# Designing a minibinder against a putative Methyloversatilis lipoprotein

The target is a putative lipoprotein from an unclassified Methyloversatilis.

Target sequence: MKKLLCLLFSVLALAACSPMKPTPAGQWDYQVLETPEGDVTGTLTITGPNADPKSFSVLMKANGSELAMDRFTFDSETNKIDGEFIYSGMKVKVDAKQHESGDEITGAMWVSGLDFPFKATRKK

Starting binder sequence: SEEEEEEEEMREIRRLLRRAKRLFRRLKRAKKEGDKEEIKKAVKEIFEVLKKLDKMKYLTESDRNAIKLYKNRLKKFLANQ

In silico complex, binder last:
């Protein structure tokens, strides 16, 4: 009885903790191509969701410098990503999509009406 | 009108910024291939685009900072030749 009950509880707990749809949270390698400074590579640390379940905190690292995004949202129904930050006095908008696998983000960063291809690959 | 002139200039600013992006791509390719004549042409055209951008009235703060970064990139390229 007690051993059978523990087994049933463990099976129920596993079913209740079924894997959730991937979110952008985690560590990423990213690149942005053909920016005014050339090609940029670095890492993203994405934490969340925040109090708003669509909102995430993003720390961008490149060349020993760090920059937090002012806004990063992820729509779990569409996998769409919308972000914003200031770099060197330029307002940068991120328009991207997380792949269904959860391991890739692709899209563009936008400055002054120009798009710069953006890609991120999840670190293991 | 003033509003039409502003809108036309804003489109021209974006066109020139896109051209700068393409010209830096040409410059990178020319350097990789060792094509010294294409390097000279691309540098001259970049210089002309940046000069036109400097004369624009309706630059946003983001536009001005993007132009500054392009100028710095050209300076660095020329210093390394």

Every structure and binding outcome described here comes from computation, and none from experiment.

## Trial 1: Arg18 to Trp, Leu69 to His, Tyr70 to Ile

With Arg18 to Trp, Leu69 to His and Tyr70 to Ile, the binder is predicted to bind far worse than the starting design. Originally, Arg18 rests against target Leu114, Leu69 against target Pro36, Glu37 and Met90, and Tyr70 against target Pro36. The variant cannot be placed reliably on the target. Polar histidine may suit this largely nonpolar patch poorly, but any of the three substitutions could be responsible. The starting sequence remains the working design.

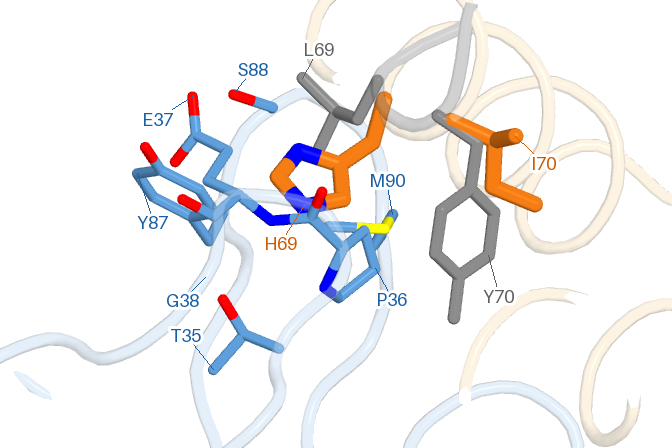
Leu69 to His and Tyr70 to Ile are laid onto the earlier pose, with old side chains gray, new ones orange and target residues, including Pro36, Glu37 and Met90, blue. These views use one predicted model apiece and draw its polar contacts as dashes; the description keeps to bonds found in a majority of the models.

## Trial 2: Arg18 to Val, Glu61 to Ile, Tyr70 to Ile

Combining Arg18 to Val, Glu61 to Ile and Tyr70 to Ile is predicted to be strongly deleterious. Binder Glu61 only grazes target Gly89, whereas Arg18 and Tyr70 lie against target Leu114 and Pro36, respectively. No dependable complex emerges. All three new residues branch at the beta carbon, which tends to disfavor helices, so the cost could involve folding as well as packing.

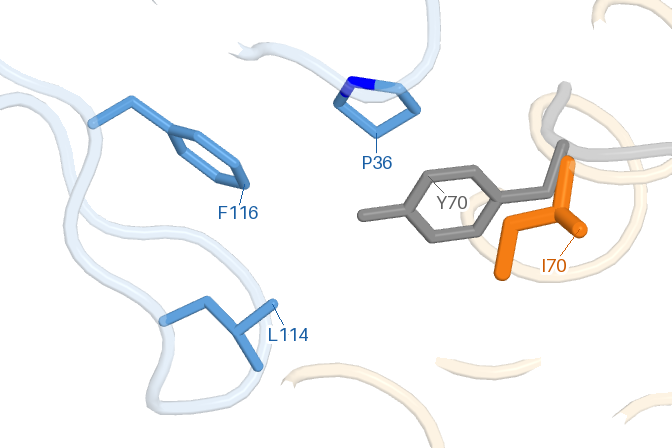
Tyr70 to Ile is overlaid on the earlier pose beside target Pro36, Leu114 and Phe116.

## Trial 3: Leu17 to Ala, Asp63 to Leu, Leu69 to Asn

Leu17 to Ala, Asp63 to Leu and Leu69 to Asn make a much poorer predicted binder. Its placement is uncertain, so only the old contacts offer clues. Alanine has less surface to offer target Leu114, leucine cannot reproduce the side-chain hydrogen bond from Asp63 to target Ser112, and asparagine would put a polar group near target Pro36 and Met90. Each is a plausible cost.

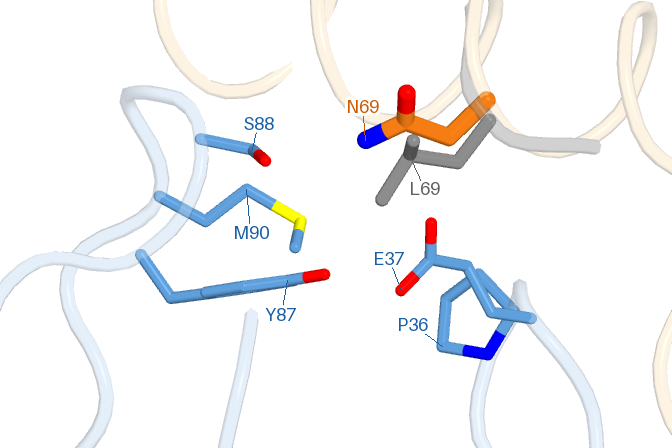
Leu69 to Asn is superimposed on the earlier pose near target Pro36, Glu37 and Met90.

## Trial 4: Arg18 to Tyr, Tyr70 to Phe, Arg73 to Asn

The variant carrying Arg18 to Tyr, Tyr70 to Phe and Arg73 to Asn is predicted to bind far more weakly. In the working design, Arg73 hydrogen bonds to the backbone of target Thr35 and lies along target Glu37. The shorter asparagine may not reach as far, although no reliable structure shows this. The changes facing target Leu114 and Pro36 could matter as much.

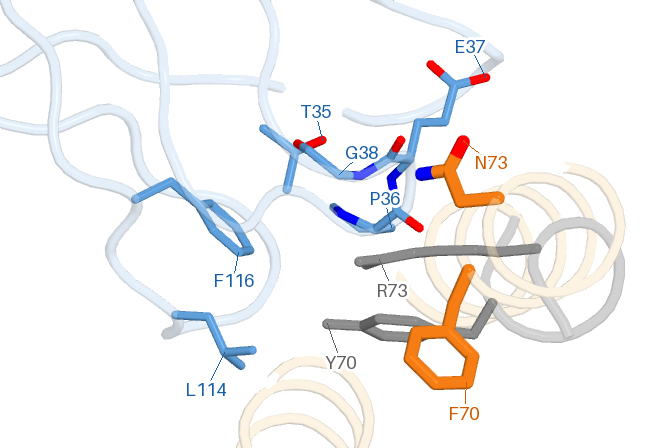
Arg73 to Asn and Tyr70 to Phe are laid onto the earlier pose by target Thr35, Pro36, Glu37 and Leu114.

## Trial 5: Lys28 to Arg

Lys28 to Arg, in the binder's first helix, is predicted to be deleterious. Lysine and arginine each form a salt bridge with target Asp39, so the contacts do not explain the loss. Preserving a charge and its partner does not guarantee the same outcome.

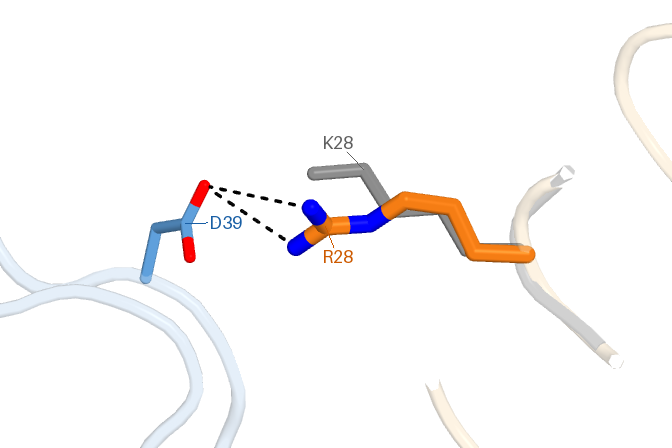
Lys28 to Arg is shown with target Asp39.

## Trial 6: Ser62 to Asp

Ser62 to Asp, in the binder's third helix, is predicted to be neutral. Aspartate keeps serine's hydrogen bond to the backbone of target Lys91 and adds contact with target Met90. Nearby, binder Asn65 shifts its packing from target Ser88 to Met90. Another short polar side chain appears acceptable beside this target strand, but the working design keeps serine.

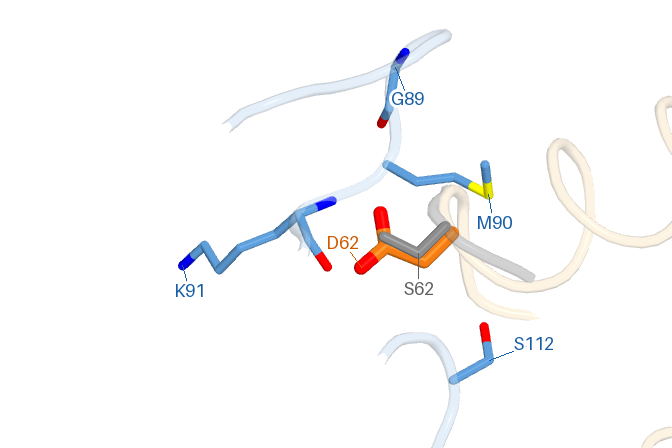
Ser62 to Asp appears among target Gly89, Met90, Lys91 and Ser112.

## Trial 7: Lys21 to Phe

Lys21 to Phe alone yields a far poorer predicted binder. The lysine lies against target Glu34, Leu114 and Phe116, forms a salt bridge with that glutamate, and hydrogen bonds to the backbone of target Asp115. The variant has no trustworthy bound structure. Phenylalanine offers nonpolar surface but no charged tip, which suggests that this site needs lysine's combination of the two.

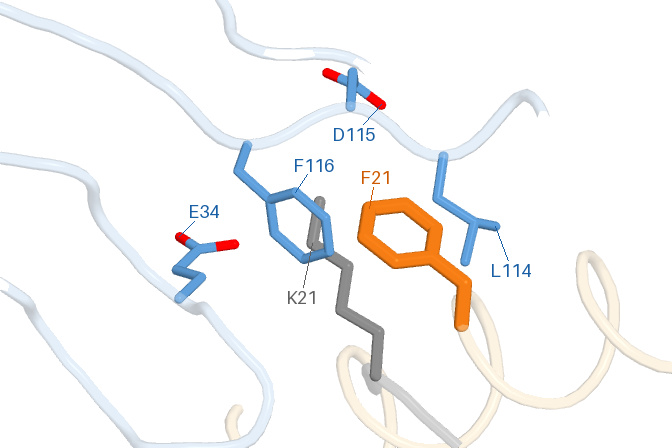
Lys21 to Phe is shown with target Glu34, Leu114, Asp115 and Phe116.

## Trial 8: Asp63 to Trp

With Asp63 to Trp, the design is predicted to bind better. Aspartate hydrogen bonds to Ser112 in a target loop, while tryptophan bonds to that serine's backbone and also rests against the residue. Covering more surface while retaining a polar link probably explains the gain, even though binder Lys21 loses its packing against target Leu114. Trp63 enters the working design.

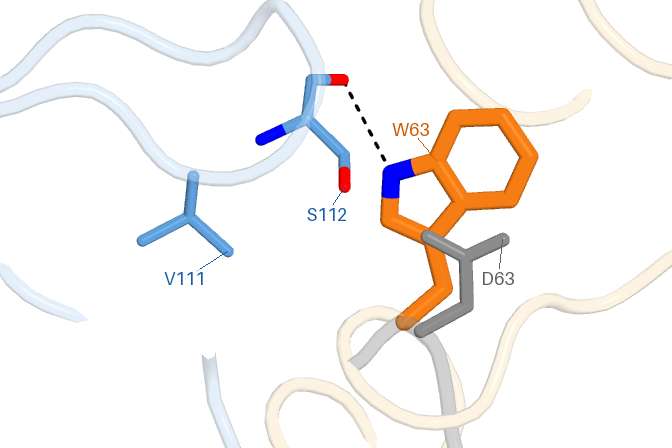
Asp63 to Trp sits beside target Val111 and Ser112.

## Trial 9: Met56 to Lys, Trp63 to Asp, Lys75 to Ala

Together, Met56 to Lys, Trp63 to Asp and Lys75 to Ala are predicted to be highly deleterious. Asp63 hydrogen bonds to target Ser112 but gives up tryptophan's packing. Binder positions 56 and 75 make no lasting target contact before or after. Undoing the previous gain seems insufficient for so large a loss, so they may act indirectly through the binder's fold.

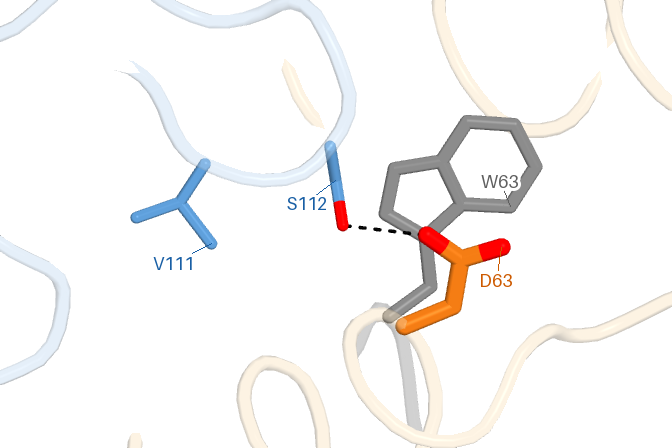
Trp63 to Asp is drawn with target Val111 and Ser112.

## Trial 10: Leu59 to Gly

After Leu59 to Gly, the binder is predicted to bind more weakly. Neither residue at this binder loop position touches the target consistently, so the contacts give no explanation. Glycine may loosen the loop ahead of the third helix or remove support within the binder.

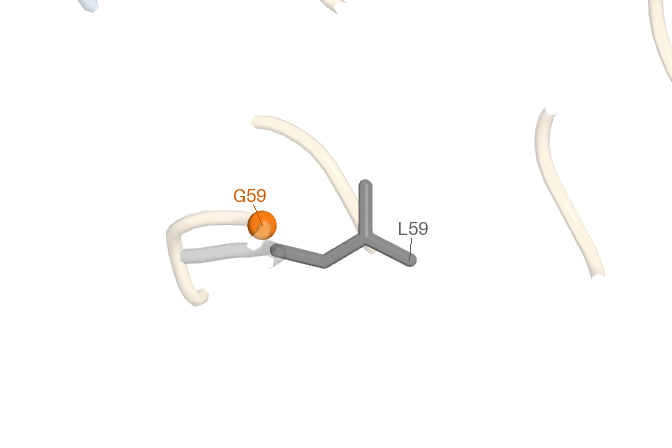
Leu59 to Gly is shown with no target residue near enough to draw.

## Trial 11: Arg18 to Phe, Ser62 to Phe, Ala66 to Tyr

A design with Arg18 to Phe, Ser62 to Phe and Ala66 to Tyr is predicted to bind much worse. Where Ala66 only brushes the target, Tyr66 meets target Pro36, Met90, Val111, Leu114 and Phe116. Phe62 contacts target Met90, Val111 and Ser112 but lacks serine's bond to target Lys91, and Phe18 has no stable contact.

Binder Trp63 and Asn65 also lose their hydrogen bonds to the target backbone at Ser112 and Gly89. The rings may wedge the helix away from its polar partners, at a cost that extra packing cannot repay.

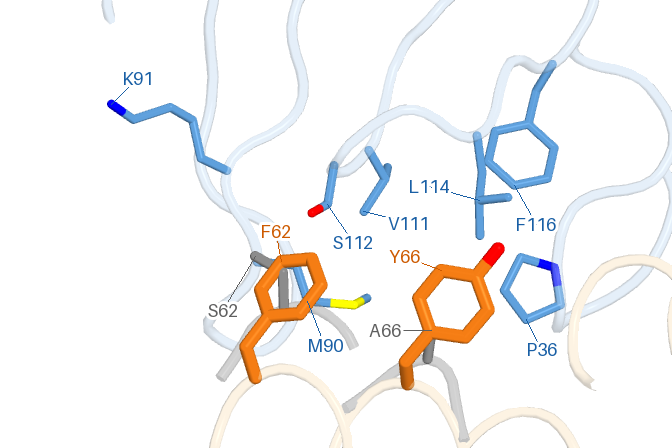
Ser62 to Phe and Ala66 to Tyr appear with target Pro36, Met90, Lys91, Val111 and Ser112.

## Trial 12: Ser62 to Met

On its own, Ser62 to Met is predicted to be strongly deleterious. Serine sits against target Met90 and bonds to the backbone of target Lys91, whereas the variant finds no convincing position. Since aspartate is tolerated here and phenylalanine belongs to a losing combination, the site probably needs a short side chain that can hydrogen bond.

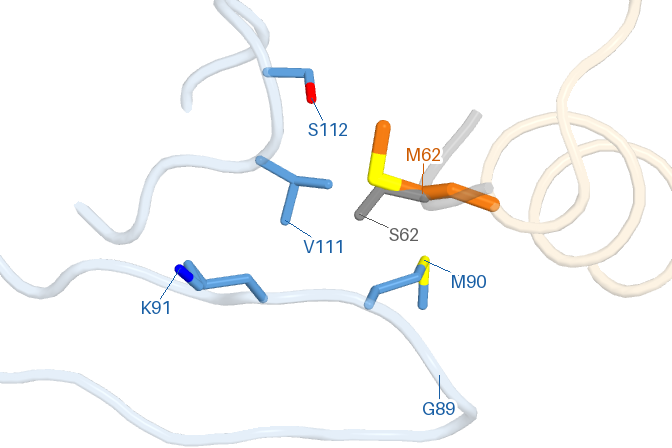
Ser62 to Met is shown near target Gly89, Met90 and Lys91.

## Trial 13: Leu17 to Trp, Arg25 to Ala, Ala66 to Leu

Leu17 to Trp, Arg25 to Ala and Ala66 to Leu produce a far poorer predicted binder. Ala25 cannot maintain arginine's salt bridge with target Glu34. Trp17 might crowd target Leu114, and Leu66 might crowd target Pro36 and Met90. With three changes and no reliable complex, these explanations cannot be separated.

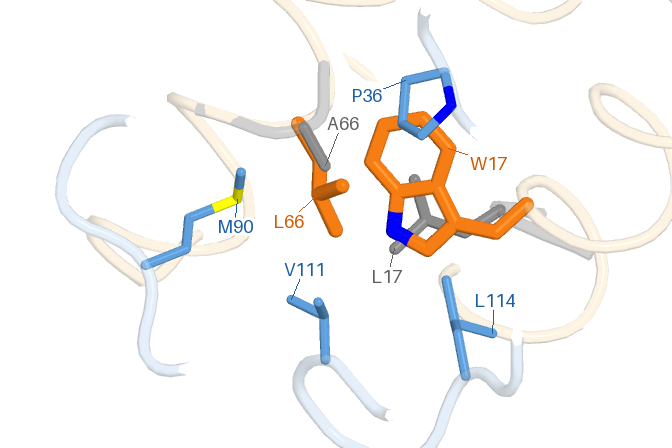
Ala66 to Leu and Leu17 to Trp are drawn with target Pro36, Met90, Val111 and Leu114.

## Trial 14: Ala42 to Asn, Lys68 to Arg, Leu78 to Glu

The binder with Ala42 to Asn, Lys68 to Arg and Leu78 to Glu is predicted to bind more tightly. Lys68 has no persistent target partner, but Arg68 hydrogen bonds to the backbone of target Ser88. Binder positions 42 and 78 remain without steady contact. Arginine's reach toward this target loop is the most visible explanation, though it is not tested alone. All three substitutions join Trp63 in the working design.

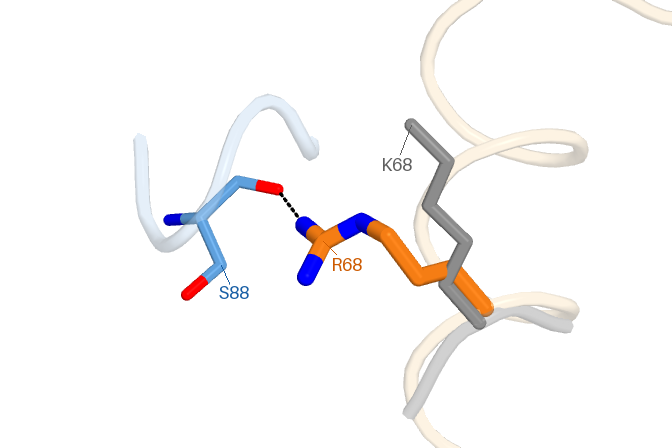
Lys68 to Arg is shown beside target Ser88.

## Trial 15: Lys31 to Ser, Trp63 to Asp, Ala66 to Val

Lys31 to Ser, Trp63 to Asp and Ala66 to Val are jointly predicted to be beneficial. Val66 settles against target Met90 and Val111, replacing alanine's marginal contact. Asp63 hydrogen bonds to target Ser112 through its own backbone and side chain, while position 31 stays off the interface. Binder Tyr70 gains contact with target Leu114 and binder Arg68 bonds to the side chain of target Ser88, although binder Lys21 loses its salt bridge to target Glu34.

Trp63 to Asp also appears in the losing combination of trial 9, so a combined outcome says little about any one member. Here, valine may fill a small nonpolar space without displacing polar neighbors. All three substitutions are carried forward.

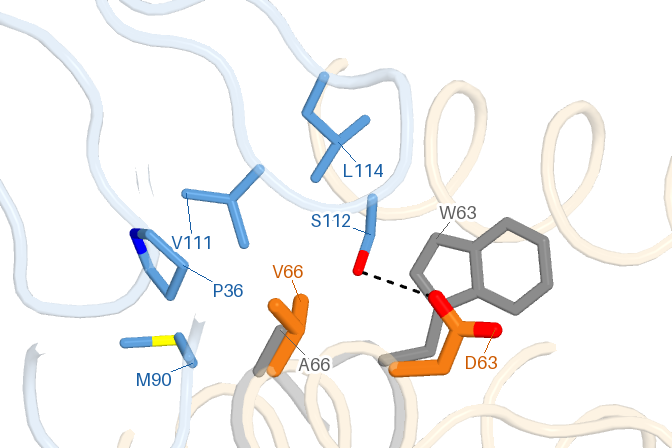
Ala66 to Val and Trp63 to Asp appear with target Met90, Val111 and Ser112.

## Trial 16: Asp63 to Thr

Asp63 to Thr is predicted to be neutral. Threonine reproduces aspartate's backbone and side-chain hydrogen bonding to target Ser112, suggesting that the negative charge is dispensable. The working design retains Asp63.

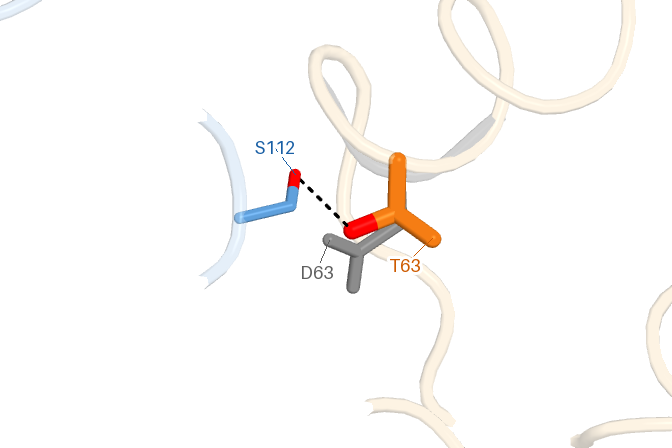
Asp63 to Thr is drawn next to target Ser112.

## Trial 17: Arg18 to Tyr, Arg25 to Met, Arg73 to Leu

With Arg18 to Tyr, Arg25 to Met and Arg73 to Leu, the design is predicted to bind far more weakly. Tyr18 still touches target Leu114, but Met25 replaces the salt bridge to target Glu34 with simple packing. Leu73 trades the hydrogen bond to target Thr35 for contact with target Pro36 and Glu37.

Binder Lys28 moves from target Asp39 to the backbone of target Thr35 and Pro36, and binder Ser62 loses its bond to target Lys91. Removing positive charge opposite an acidic loop is a likely contributor to the loss.

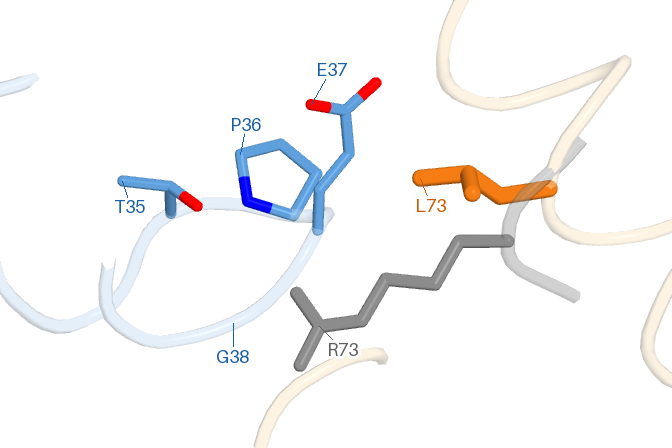
Arg73 to Leu is shown with target Thr35, Pro36, Glu37 and Gly38.

## Trial 18: Asp63 to Leu, Arg68 to Asn, Arg73 to Asn

Asp63 to Leu, Arg68 to Asn and Arg73 to Asn give a poorer predicted binder. Leu63 touches target Ser112 without hydrogen bonding, Asn68 no longer reaches target Ser88, and Asn73 bonds to the target backbone at Pro36 instead of Thr35. Binder Asn65 switches its bond from target Gly89 to Ser88, binder Ser62 loses its bond to target Lys91, and binder Lys21 loses a salt bridge with target Asp115. The thinner polar network probably accounts for the decline.

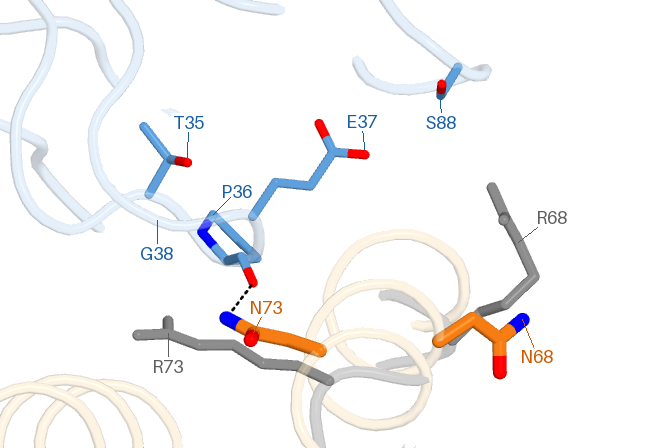
Arg73 to Asn and Arg68 to Asn appear with target Thr35, Pro36 and Ser88.

## The final design

The best design is the one from trial 15, which is predicted to bind far better than the start and has a confidently modelled interface. It carries Lys31 to Ser, Ala42 to Asn, Ala66 to Val, Lys68 to Arg and Leu78 to Glu, with position 63 back at aspartate.

Final binder sequence: SEEEEEEEEMREIRRLLRRAKRLFRRLKRASKEGDKEEIKKNVKEIFEVLKKLDKMKYLTESDRNVIRLYKNRLKKFEANQ

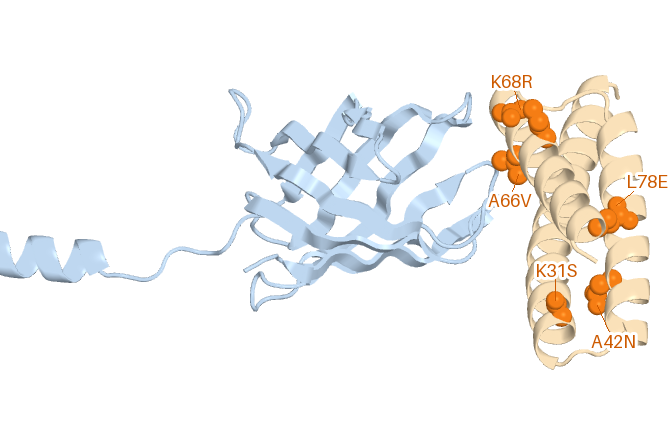
The final complex shows the target in pale blue and the binder in pale orange, with side chains that differ from the start as orange spheres.

## What this target wants from a binder

On the binder's first helix, the predictions favor long, positive side chains facing acidic partners: Lys21 at target Asp115, Arg25 at target Glu34, and Lys28, in preference to arginine, at target Asp39. Binder Leu17, Arg18 and Lys21 also cover target Leu114.

On the third helix, they favor a nonpolar center, with binder Val66, Leu69 and Tyr70 against target Pro36, Met90, Val111 and Leu114. Hydrogen bonds surround it. Short polar residues at binder positions 62 and 65 engage the target backbone at Lys91 and Gly89, while arginines at 68 and 73 reach target Ser88 and Thr35. Binder position 63 accepts aspartate, threonine or tryptophan, each of which bonds to target Ser112.

The clearest things to avoid, because single substitutions show them, are phenylalanine at binder position 21, methionine at 62 and, less severely, arginine at 28 and glycine at 59. The combined trials more tentatively disfavor large residues at 66, polar residues at 69, and removing the arginines that face the target's acidic loop. Overall, the predictions favor added packing when it leaves the surrounding hydrogen bonds in place.